# Side-chain swaps in an antibody Fv against a CHY-type domain-containing protein

An asparagine wedged between a proline and a cysteine marked one end of the site on this target, a CHY-type domain-containing protein. Beyond it lay mostly loops, with a cluster of leucine and isoleucine side chains. All structures and binding effects here were computed by a model rather than measured.

Target sequence: MTAWENAGHQVALRGVRMDAHTRCAHYHSLIDVIALKHHCCGIYYPCHLCHGELAGHEAMPWPADKFDEPAVLCGVCSTQLSPAQYLEADSCPNCQALFNPGCKAHRHLYFEADSGS

Starting Fv: VH: QVQLVQSGAEVKKPGASVKVSCKASGYTFTDYLIHWVRQAPGQGLEWMGYIFPYIDLTNYHQNFKDRVTMTRDTSISTAYMELSRLRSDDTAVYYCARSLNKSVAYGPLAPWGQGTTVTVSS VL: DIVMSQSPSSLSASVGDRVTITCKSSQSLTAKYDGKNKLAWYQQKPGKSPKLLIYWASTRASGVPDRFSGSGSGTDFTLTISSLQPEDFATYYCQQYLSPTTFGQGTKLEIK

Predicted structure:
């Protein structure tokens, strides 16, 4: 387990065999570089499997009415993004690190569906 | 030495397609993005899009997304750009260029290929 | 798209002159969390591909002569050639890479 600082701030972050760029045992490709804040506990995890192994409670998708709040972490530069920003971005708006688009294919695990999806 | 070598000049008629190749050497092809940039005669540089060969991921500028296809063959370290439904204003030199840094979508571009002249005329 | 505007469009200068080329962006290129300016400069000689000169607004790429320097931040950037050489005849482009890449329209430098 690793705690992170983001531009002089610490974030609560946990993962299974997590590296410095928030890759984990389940997703360790070159572009698996994000972590997601879980609404149930307020802690960032690289993936839903990390939450399932470490958290000890059921995951709650991030509420659709909070899509303007920070809930996605760039593991490369520690910038936090809102789900609204993340879902429309191919890369980090700060460091331009490429995000794995496959993570958005699993959005239902992390974010509530909205009426327009 | 990191190097990008492009295919030779093409002359096409309006409505045809062109496919330009870009062969990479001297580095791990799948680790860096390849961008495509064109330059019409006497004009500036126009970004067309990129491909990330690692997972065949593409992103196209809105002006080209309906007509451009970027692909790669990792077995020969080669990227391709195909532009369809050619018009006379597609006459340009087409460049491939590598991202300076690994797996960075937008950044400085180095090196550049030598360019491929595509002429579209009736 | 972030619009990049260069000035002047062209200039003529003599060997040994100090020349400056400016580039303005439609929005700040300073990244919020690392403070770096996502701005590069390229040189393109007639019939050749562009060559990277400067990135992060002021960092010289490998092999680029010391007479080339970059400065500026936010929306206003400058490329300076401190003592112009005959081989510096070229067109110069700025590039932003904070978002999907856009280029300035170019500045043509002619040597007298």
């Amino acid at each position: 387990m690793t705690a992170w600082e983001n531009a002089g701030h610490q974030v609560a972050l946990r993962g299974v065999r997590m590296d410095a760029h928030t890759r984990c045992a389940h997703y360790h490709s070159l572009i698996d570089v994000i972590a997601l804040k879980h609404h149930c506990c307020g802690i960032y995890y690289p993936c839903h499997l990390c939450h399932g192994e470490l958290a000890g409670h059921e995951a709650m998708p991030w509420p659709a009415d909070k899509f303007d709040e920070p809930a996605v972490l760039c593991g490369v530069c520690s910038t936090q993004l809102s789900p609204a920003q993340y879902l429309e971005a191919d890369s980090c708006p700060n460091c331009q690190a490429l995000f794995n688009p496959g993570c958005k294919a699993h959005r239902h695990l992390y974010f509530e569906a909205d009426s327009g999806s | 030495q990191v190097q990008l070598v492009q295919s030779g000049a093409e002359v096409k008629k309006p409505g045809a397609s062109v496919k330009v190749s870009c062969k990479a050497s001297g580095y791990t092809f799948t680790d860096y993005l390849i961008h495509w940039v064109r330059q019409a005669p006497g004009q500036g540089l126009e970004w067309m899009g990129y491909i990330f060969p690692y997972i065949d991921l593409t992103n196209y500028h809105q002006n080209f997304k309906d007509r451009v296809t970027m692909t790669r063959d990792t077995s020969i370290s080669t990227a391709y750009m195909e532009l369809s439904r050619l018009r006379s204003d597609d006459t340009a030199v087409y460049y491939c260029a590598r991202s300076l840094n690994k797996s960075v979508a937008y950044g400085p571009l180095a090196p550049w290929g030598q360019g491929t002249t595509v002429t579209v005329s009736s | 798209d972030i619009v990049m505007s260069q000035s002047p469009s062209s200039l003529s200068a003599s060997v040994g002159d100090r020349v400056t080329i400016t580039c303005k962006s439609s929005q700040s290129l300073t990244a919020k969390y690392d403070g770096k300016n996502k701005l590069a400069w390229y040189q393109q000689k007639p019939g050749k591909s562009p060559k990277l000169l400067i990135y992060w607004a002021s960092t010289r790429a490998s092999g680029v002569p010391d007479r080339f320097s970059g400065s500026g931040s936010g929306t206003d950037f400058t490329l300076t050639i401190s003592s112009l050489q005959p081989e510096d005849f070229a067109t110069y482009y700025c590039q932003q890479y904070l978002s999907p890449t856009t280029f300035g329209q170019g500045t043509k430098l002619e040597i007298k």

Numbering is sequential along each chain, not by an antibody scheme. Binder residues carry VH or VL, and all others belong to the target. At the start, CDR-H2 lay against Leu30, Ile31 and Leu98, CDR-H3 paired with the backbone of Gln96 and Leu98, and CDR-L1 met that asparagine, Asn94. Each trial was built on and compared with the best design so far, called the reference.

## 1. VH S103I

The bottom line on VH S103I was improved predicted binding. In CDR-H3, VH Ser103 had offered only a backbone hydrogen bond with Leu98. Isoleucine kept that bond and also settled against Leu30, Ile31 and Ala97, probably covering hydrophobic surface that a small polar side chain could not. The swap was carried forward.

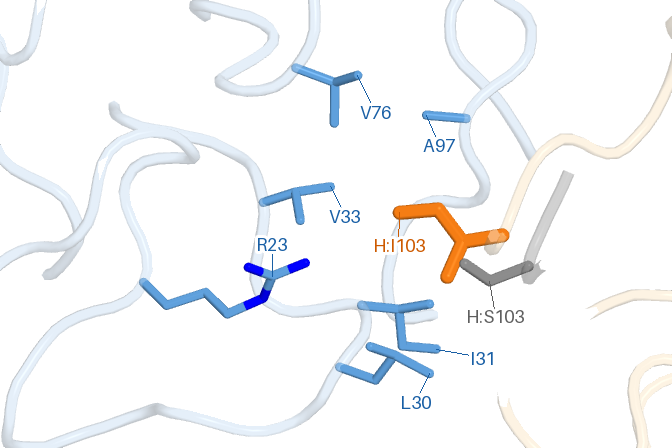
VH S103I with Leu30, Ile31, Val33 and Ala97, showing the old side chain in gray, the new one in orange and target residues in blue. Only one of the repeated predictions is pictured each time, with dashes for its possible hydrogen bonds; the text goes by what most predictions agree on, which may be fewer bonds.

## 2. VH L33F and VH Y54F

Per the model, VH L33F with VH Y54F probably lowered affinity sharply. VH Leu33 in CDR-H1 had rested on Leu98, while VH Tyr54 in CDR-H2 had covered Ser29 and Leu30 and hydrogen-bonded to the Leu30 backbone. The variant could not be placed reliably on the target. Crowding near Leu98 and loss of the tyrosine hydroxyl were both plausible causes, but the pair could not be separated.

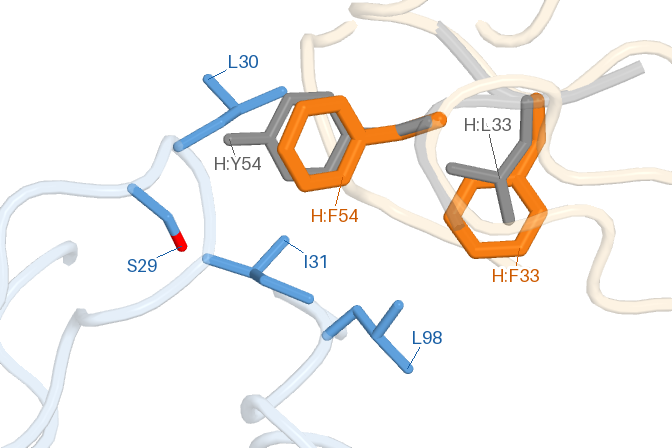
VH Y54F and VH L33F with target Ser29, Leu30, Ile31 and Leu98.

## 3. VL K38Y

Variant VL K38Y had far lower predicted affinity than the reference. VL Lys38 in CDR-L1 had donated a hydrogen bond to the Asn94 backbone. A rigid aromatic ring may have been unable to stand in for that slender, flexible donor, though there was no trustworthy structure to check this against.

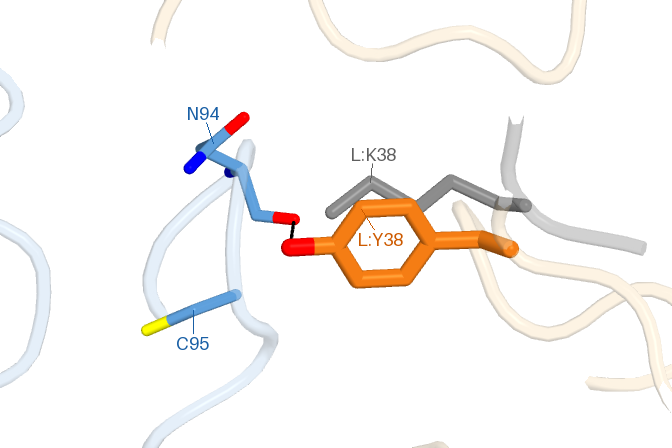
VL K38Y with target Asn94 and Cys95.

## 4. VH I103L

For VH I103L, modelled binding deteriorated relative to the reference. Leucine kept the backbone bond with Leu98 and the contact with Leu30, but let go of Ile31 and Ala97. Since the two side chains are isomers, the position of the branch seemed to matter.

Elsewhere, VH Leu33 left Leu98, and VH Tyr54 lost Ser29 and its bond to Leu30. VH Tyr50 and VH Asn59 regained hydrogen bonds to Asp90 seen in the starting design, and VH Leu57 reached Pro101, but these did not compensate.

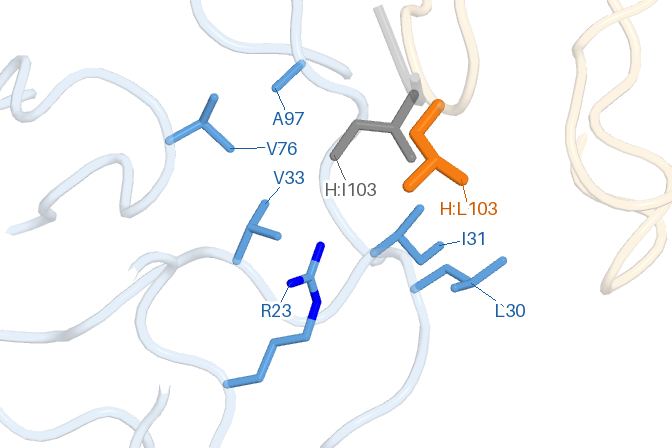
VH I103L with target Leu30, Ile31, Val33 and Ala97.

## 5. VH Y54W and VH V104E

VH Y54W with VH V104E appeared to impair predicted binding severely, and no dependable binding geometry emerged. Tryptophan may have been too bulky for the place VH Tyr54 held along Ser29 and Leu30. Glutamate put a charge where VH Val104 in CDR-H3 had leaned on Gln96. Either swap, or both, could have been responsible.

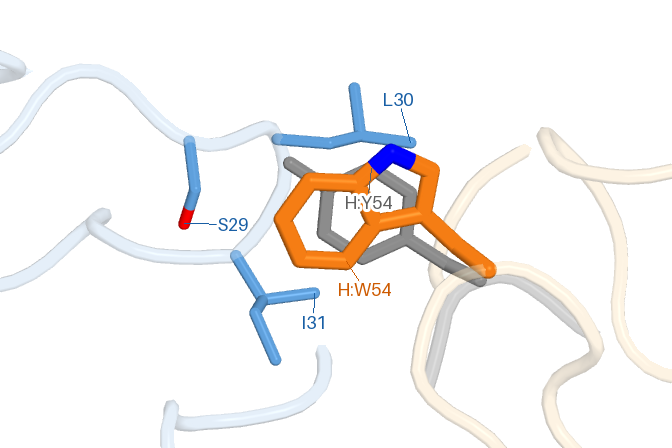
VH Y54W with target Ser29, Leu30 and Ile31.

## 6. VH L57I

On balance, VH L57I left predicted binding about the same. This CDR-H2 side chain traded its contact with Leu98 for one with Pro101, while VH Ile55 lost its own contact with Pro101. Hydrophobic contact seemed merely to have been redistributed, and the reference kept its leucine.

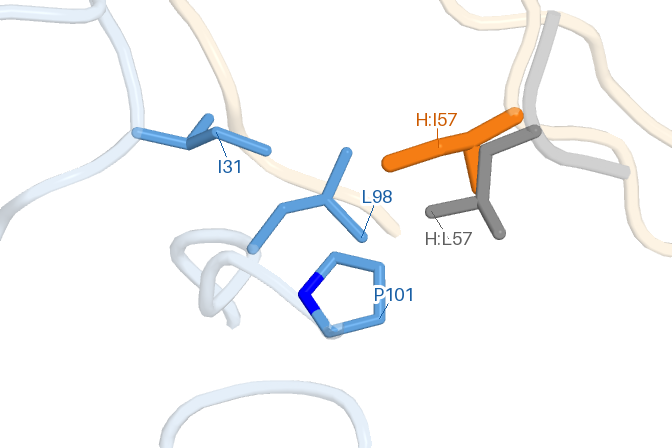
VH L57I with target Ile31, Leu98 and Pro101.

## 7. VH D31L

According to the model, VH D31L probably reduced affinity. Both aspartate and leucine at this CDR-H1 position touched Leu30, so the greasier side chain found no new partner. Meanwhile VH Ile103 lost its contact with Leu30, VH Tyr54 lost its bond to that residue's backbone, and VH Ile55 left Pro101.

The Asp90 bonds from VH Tyr50 and VH Asn59 returned and VH Leu57 met Pro101, again without rescuing the variant. The new leucine may have disturbed neighbors that already fitted around Leu30.

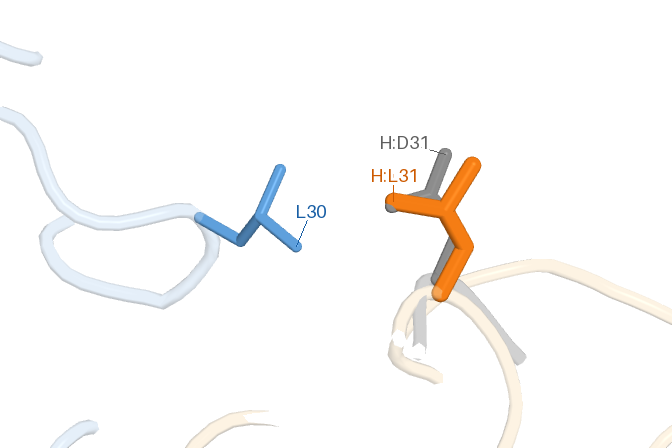
VH D31L with target Leu30.

## 8. VL A31S

Variant VL A31S showed higher computed affinity than the reference. VL Ala31 in CDR-L1 had only grazed Asn94, whereas serine hydrogen-bonded to it. A hydroxyl probably gave the asparagine a polar partner at little cost in space. VH Phe52 also picked up a contact with Leu30. The swap joined VH S103I in the reference.

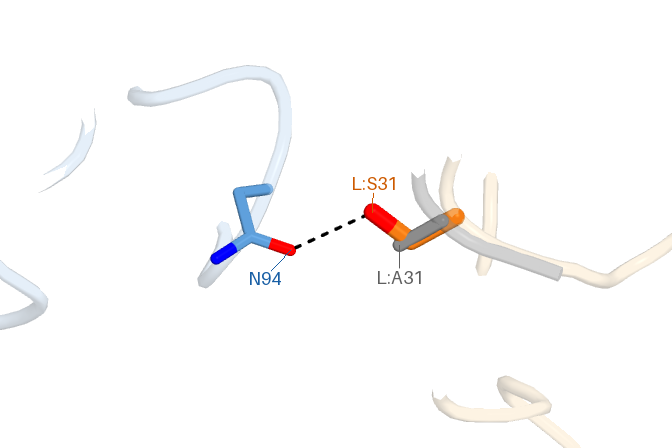
VL A31S with target Asn94.

## 9. VL S31N

With VL S31N, predicted binding fell far below that of the new reference. The asparagine bonded to the Pro93 backbone in place of Asn94, and VL Asp34 lost its hydrogen bond to Asn94 too. Polarity alone was apparently not enough, and the longer side chain seemed to upset the network around Asn94.

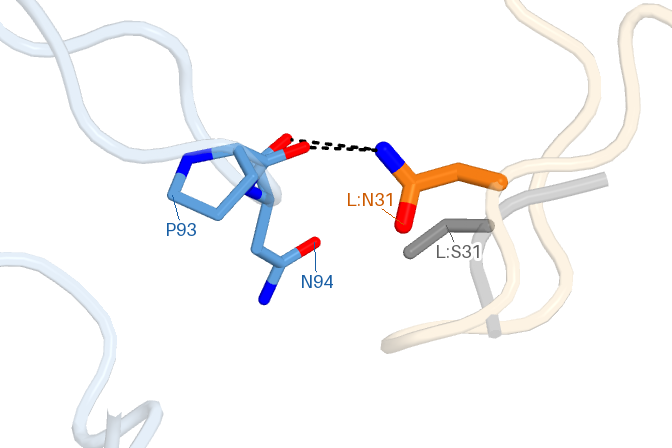
VL S31N with target Pro93 and Asn94.

## 10. VH I103V and VL Y33L

VH I103V with VL Y33L appeared to weaken modelled binding greatly. Valine held on to Leu30 and the Leu98 backbone but lost Ile31 and Ala97. In CDR-L1, VL Tyr33 had spread across Thr79, Leu81, Pro93 and Asn94 and hydrogen-bonded to Gln85. Leucine, with neither ring nor hydroxyl, touched only Cys77 and Asn94.

VH Asp31 and VH Tyr54 also lost interactions with Leu30, the Pro101 contact passed from VH Ile55 to VH Leu57, and the Asp90 hydrogen bonds reappeared. Both swapped positions gave up contacts, so this trial alone could not divide the blame.

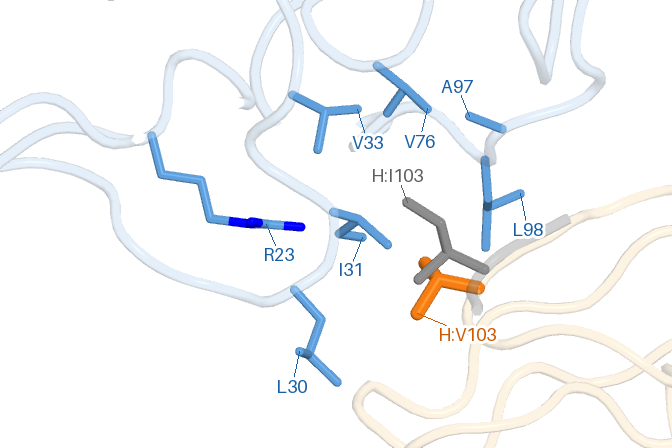
VH I103V with target Leu30, Ile31, Ala97 and Leu98.

## 11. VH I103V

The verdict on VH I103V alone was much poorer predicted binding. Valine retained Leu30, Ile31 and the backbone bond with Leu98, but no longer reached Ala97. VH Phe52 also left Leu30, and VL Asp34 lost its bond to Asn94.

Removing one carbon was thus enough for a large penalty, probably because the hydrophobic patch was underfilled. The separate cost of VL Y33L in the previous trial remained unknown.

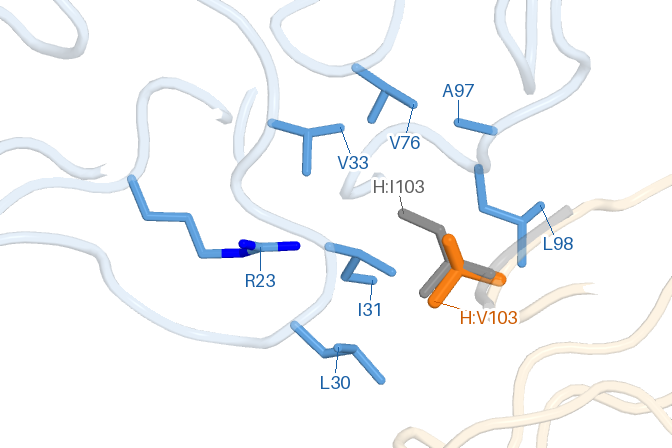
VH I103V with target Leu30, Ile31, Val33, Ala97 and Leu98.

## 12. VH L57K and VH V104A

Per the model, VH L57K with VH V104A probably boosted affinity. Lysine preserved the leucine's contact with Leu98 and added packing and a salt bridge with Asp90. Its hydrocarbon stem and charged tip plausibly suited a spot where hydrophobic surface bordered an acid.

VH Ala104 touched Gln96 as valine had, and VH Tyr54 gained a contact with Ile31. The salt bridge was a tempting explanation, but neither swap was tested alone. Both entered the reference.

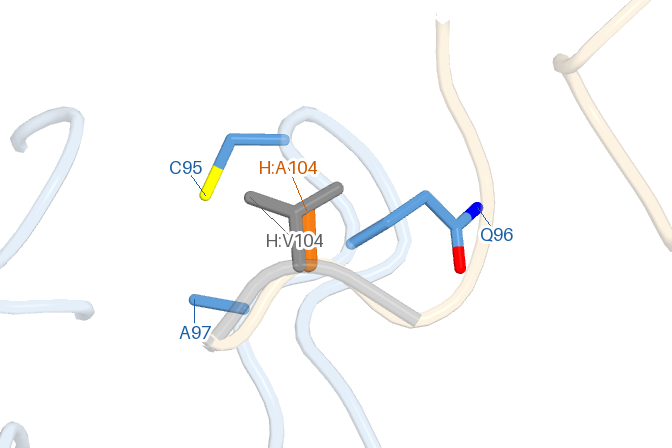
VH V104A with target Cys95, Gln96 and Ala97.

## 13. VH L33I and VL S31G

The variant carrying VH L33I and VL S31G had far lower predicted affinity than the reference. VH Ile33 still lay against Leu98, so its contacts offered no explanation. VL Gly31 lost the serine's bond to Asn94 and made no lasting contact with the target. Glycine may also have loosened the loop, although a cost from the isoleucine could not be excluded.

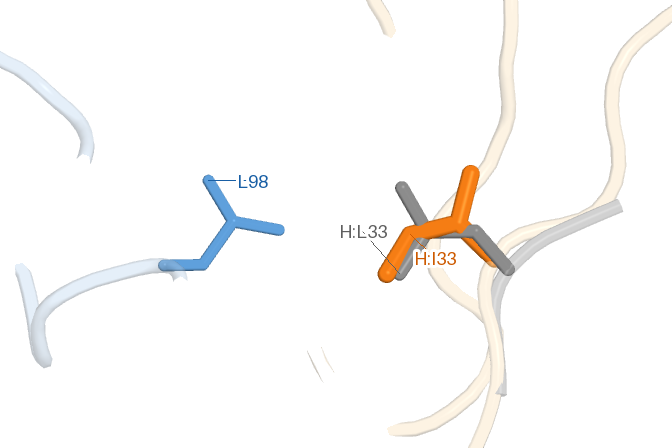
VH L33I with target Leu98.

## 14. VL S31G and VL K38R

For VL S31G with VL K38R, computed binding deteriorated steeply against the reference. Arginine reproduced the lysine's hydrogen bonds to Asn94, including the one to its backbone. Glycine again lost hold of Asn94, and VL Asp34 gave up both its bond and its packing there. Two large drops sharing VL S31G cast suspicion on the glycine, but neither isolated it.

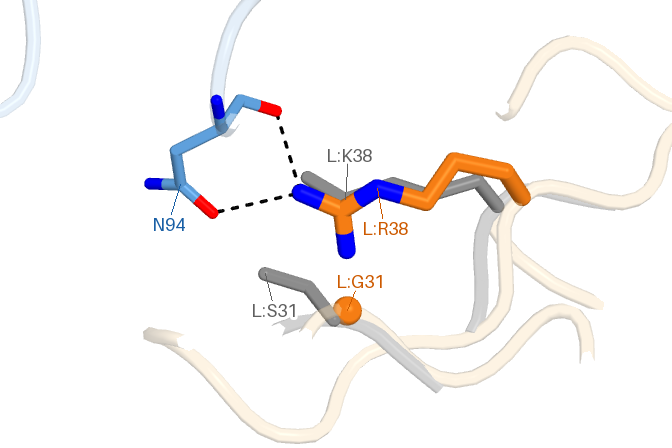
VL K38R and VL S31G with target Asn94.

## The resulting design and what the target favored

The best design carried VH L57K, VH S103I, VH V104A and VL A31S. It was predicted to bind far better than the start, with a confidently modelled interface.

Final Fv: VH: QVQLVQSGAEVKKPGASVKVSCKASGYTFTDYLIHWVRQAPGQGLEWMGYIFPYIDKTNYHQNFKDRVTMTRDTSISTAYMELSRLRSDDTAVYYCARSLNKIAAYGPLAPWGQGTTVTVSS VL: DIVMSQSPSSLSASVGDRVTITCKSSQSLTSKYDGKNKLAWYQQKPGKSPKLLIYWASTRASGVPDRFSGSGSGTDFTLTISSLQPEDFATYYCQQYLSPTTFGQGTKLEIK

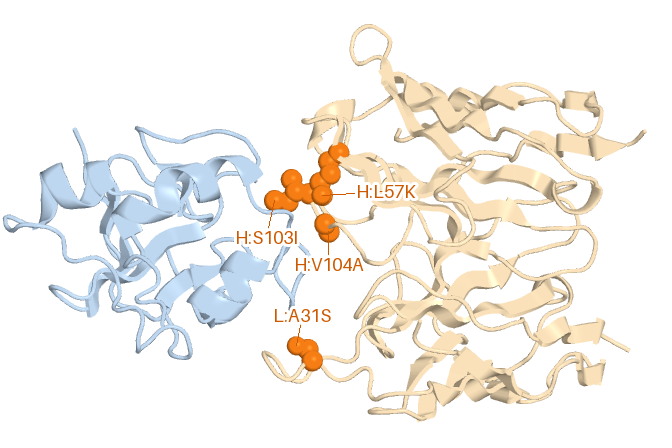
The whole final complex, with the target in pale blue, the binder in pale orange and the side chains that differ from the start as orange spheres.

On the hydrophobic side of the site, the predictions favored a close fit. VH Ile103 ended up against Leu30, Ile31, Val33 and Ala97, and serine, leucine and valine all did worse there. VH Leu33, VH Phe52, VH Tyr54 and VH Ile55 supplied the surrounding packing, while VH Ile103 and VH Ala105 paired with the target backbone. At the edge, lysine at VH 57 beside Asp90 was favored together with alanine at VH 104.

Around Asn94, the predictions favored a polar network: a small hydroxyl at VL 31, supported by VL Asp34 and VL Lys38, with VL Tyr33 lying across the adjacent surface. They argued against asparagine and probably glycine at VL 31, tyrosine at VL 38 and leucine at VH 31, as well as both double swaps that replaced VH Tyr54. Added hydrophobicity or polarity seemed to pay only where the side chain fitted without displacing its neighbors.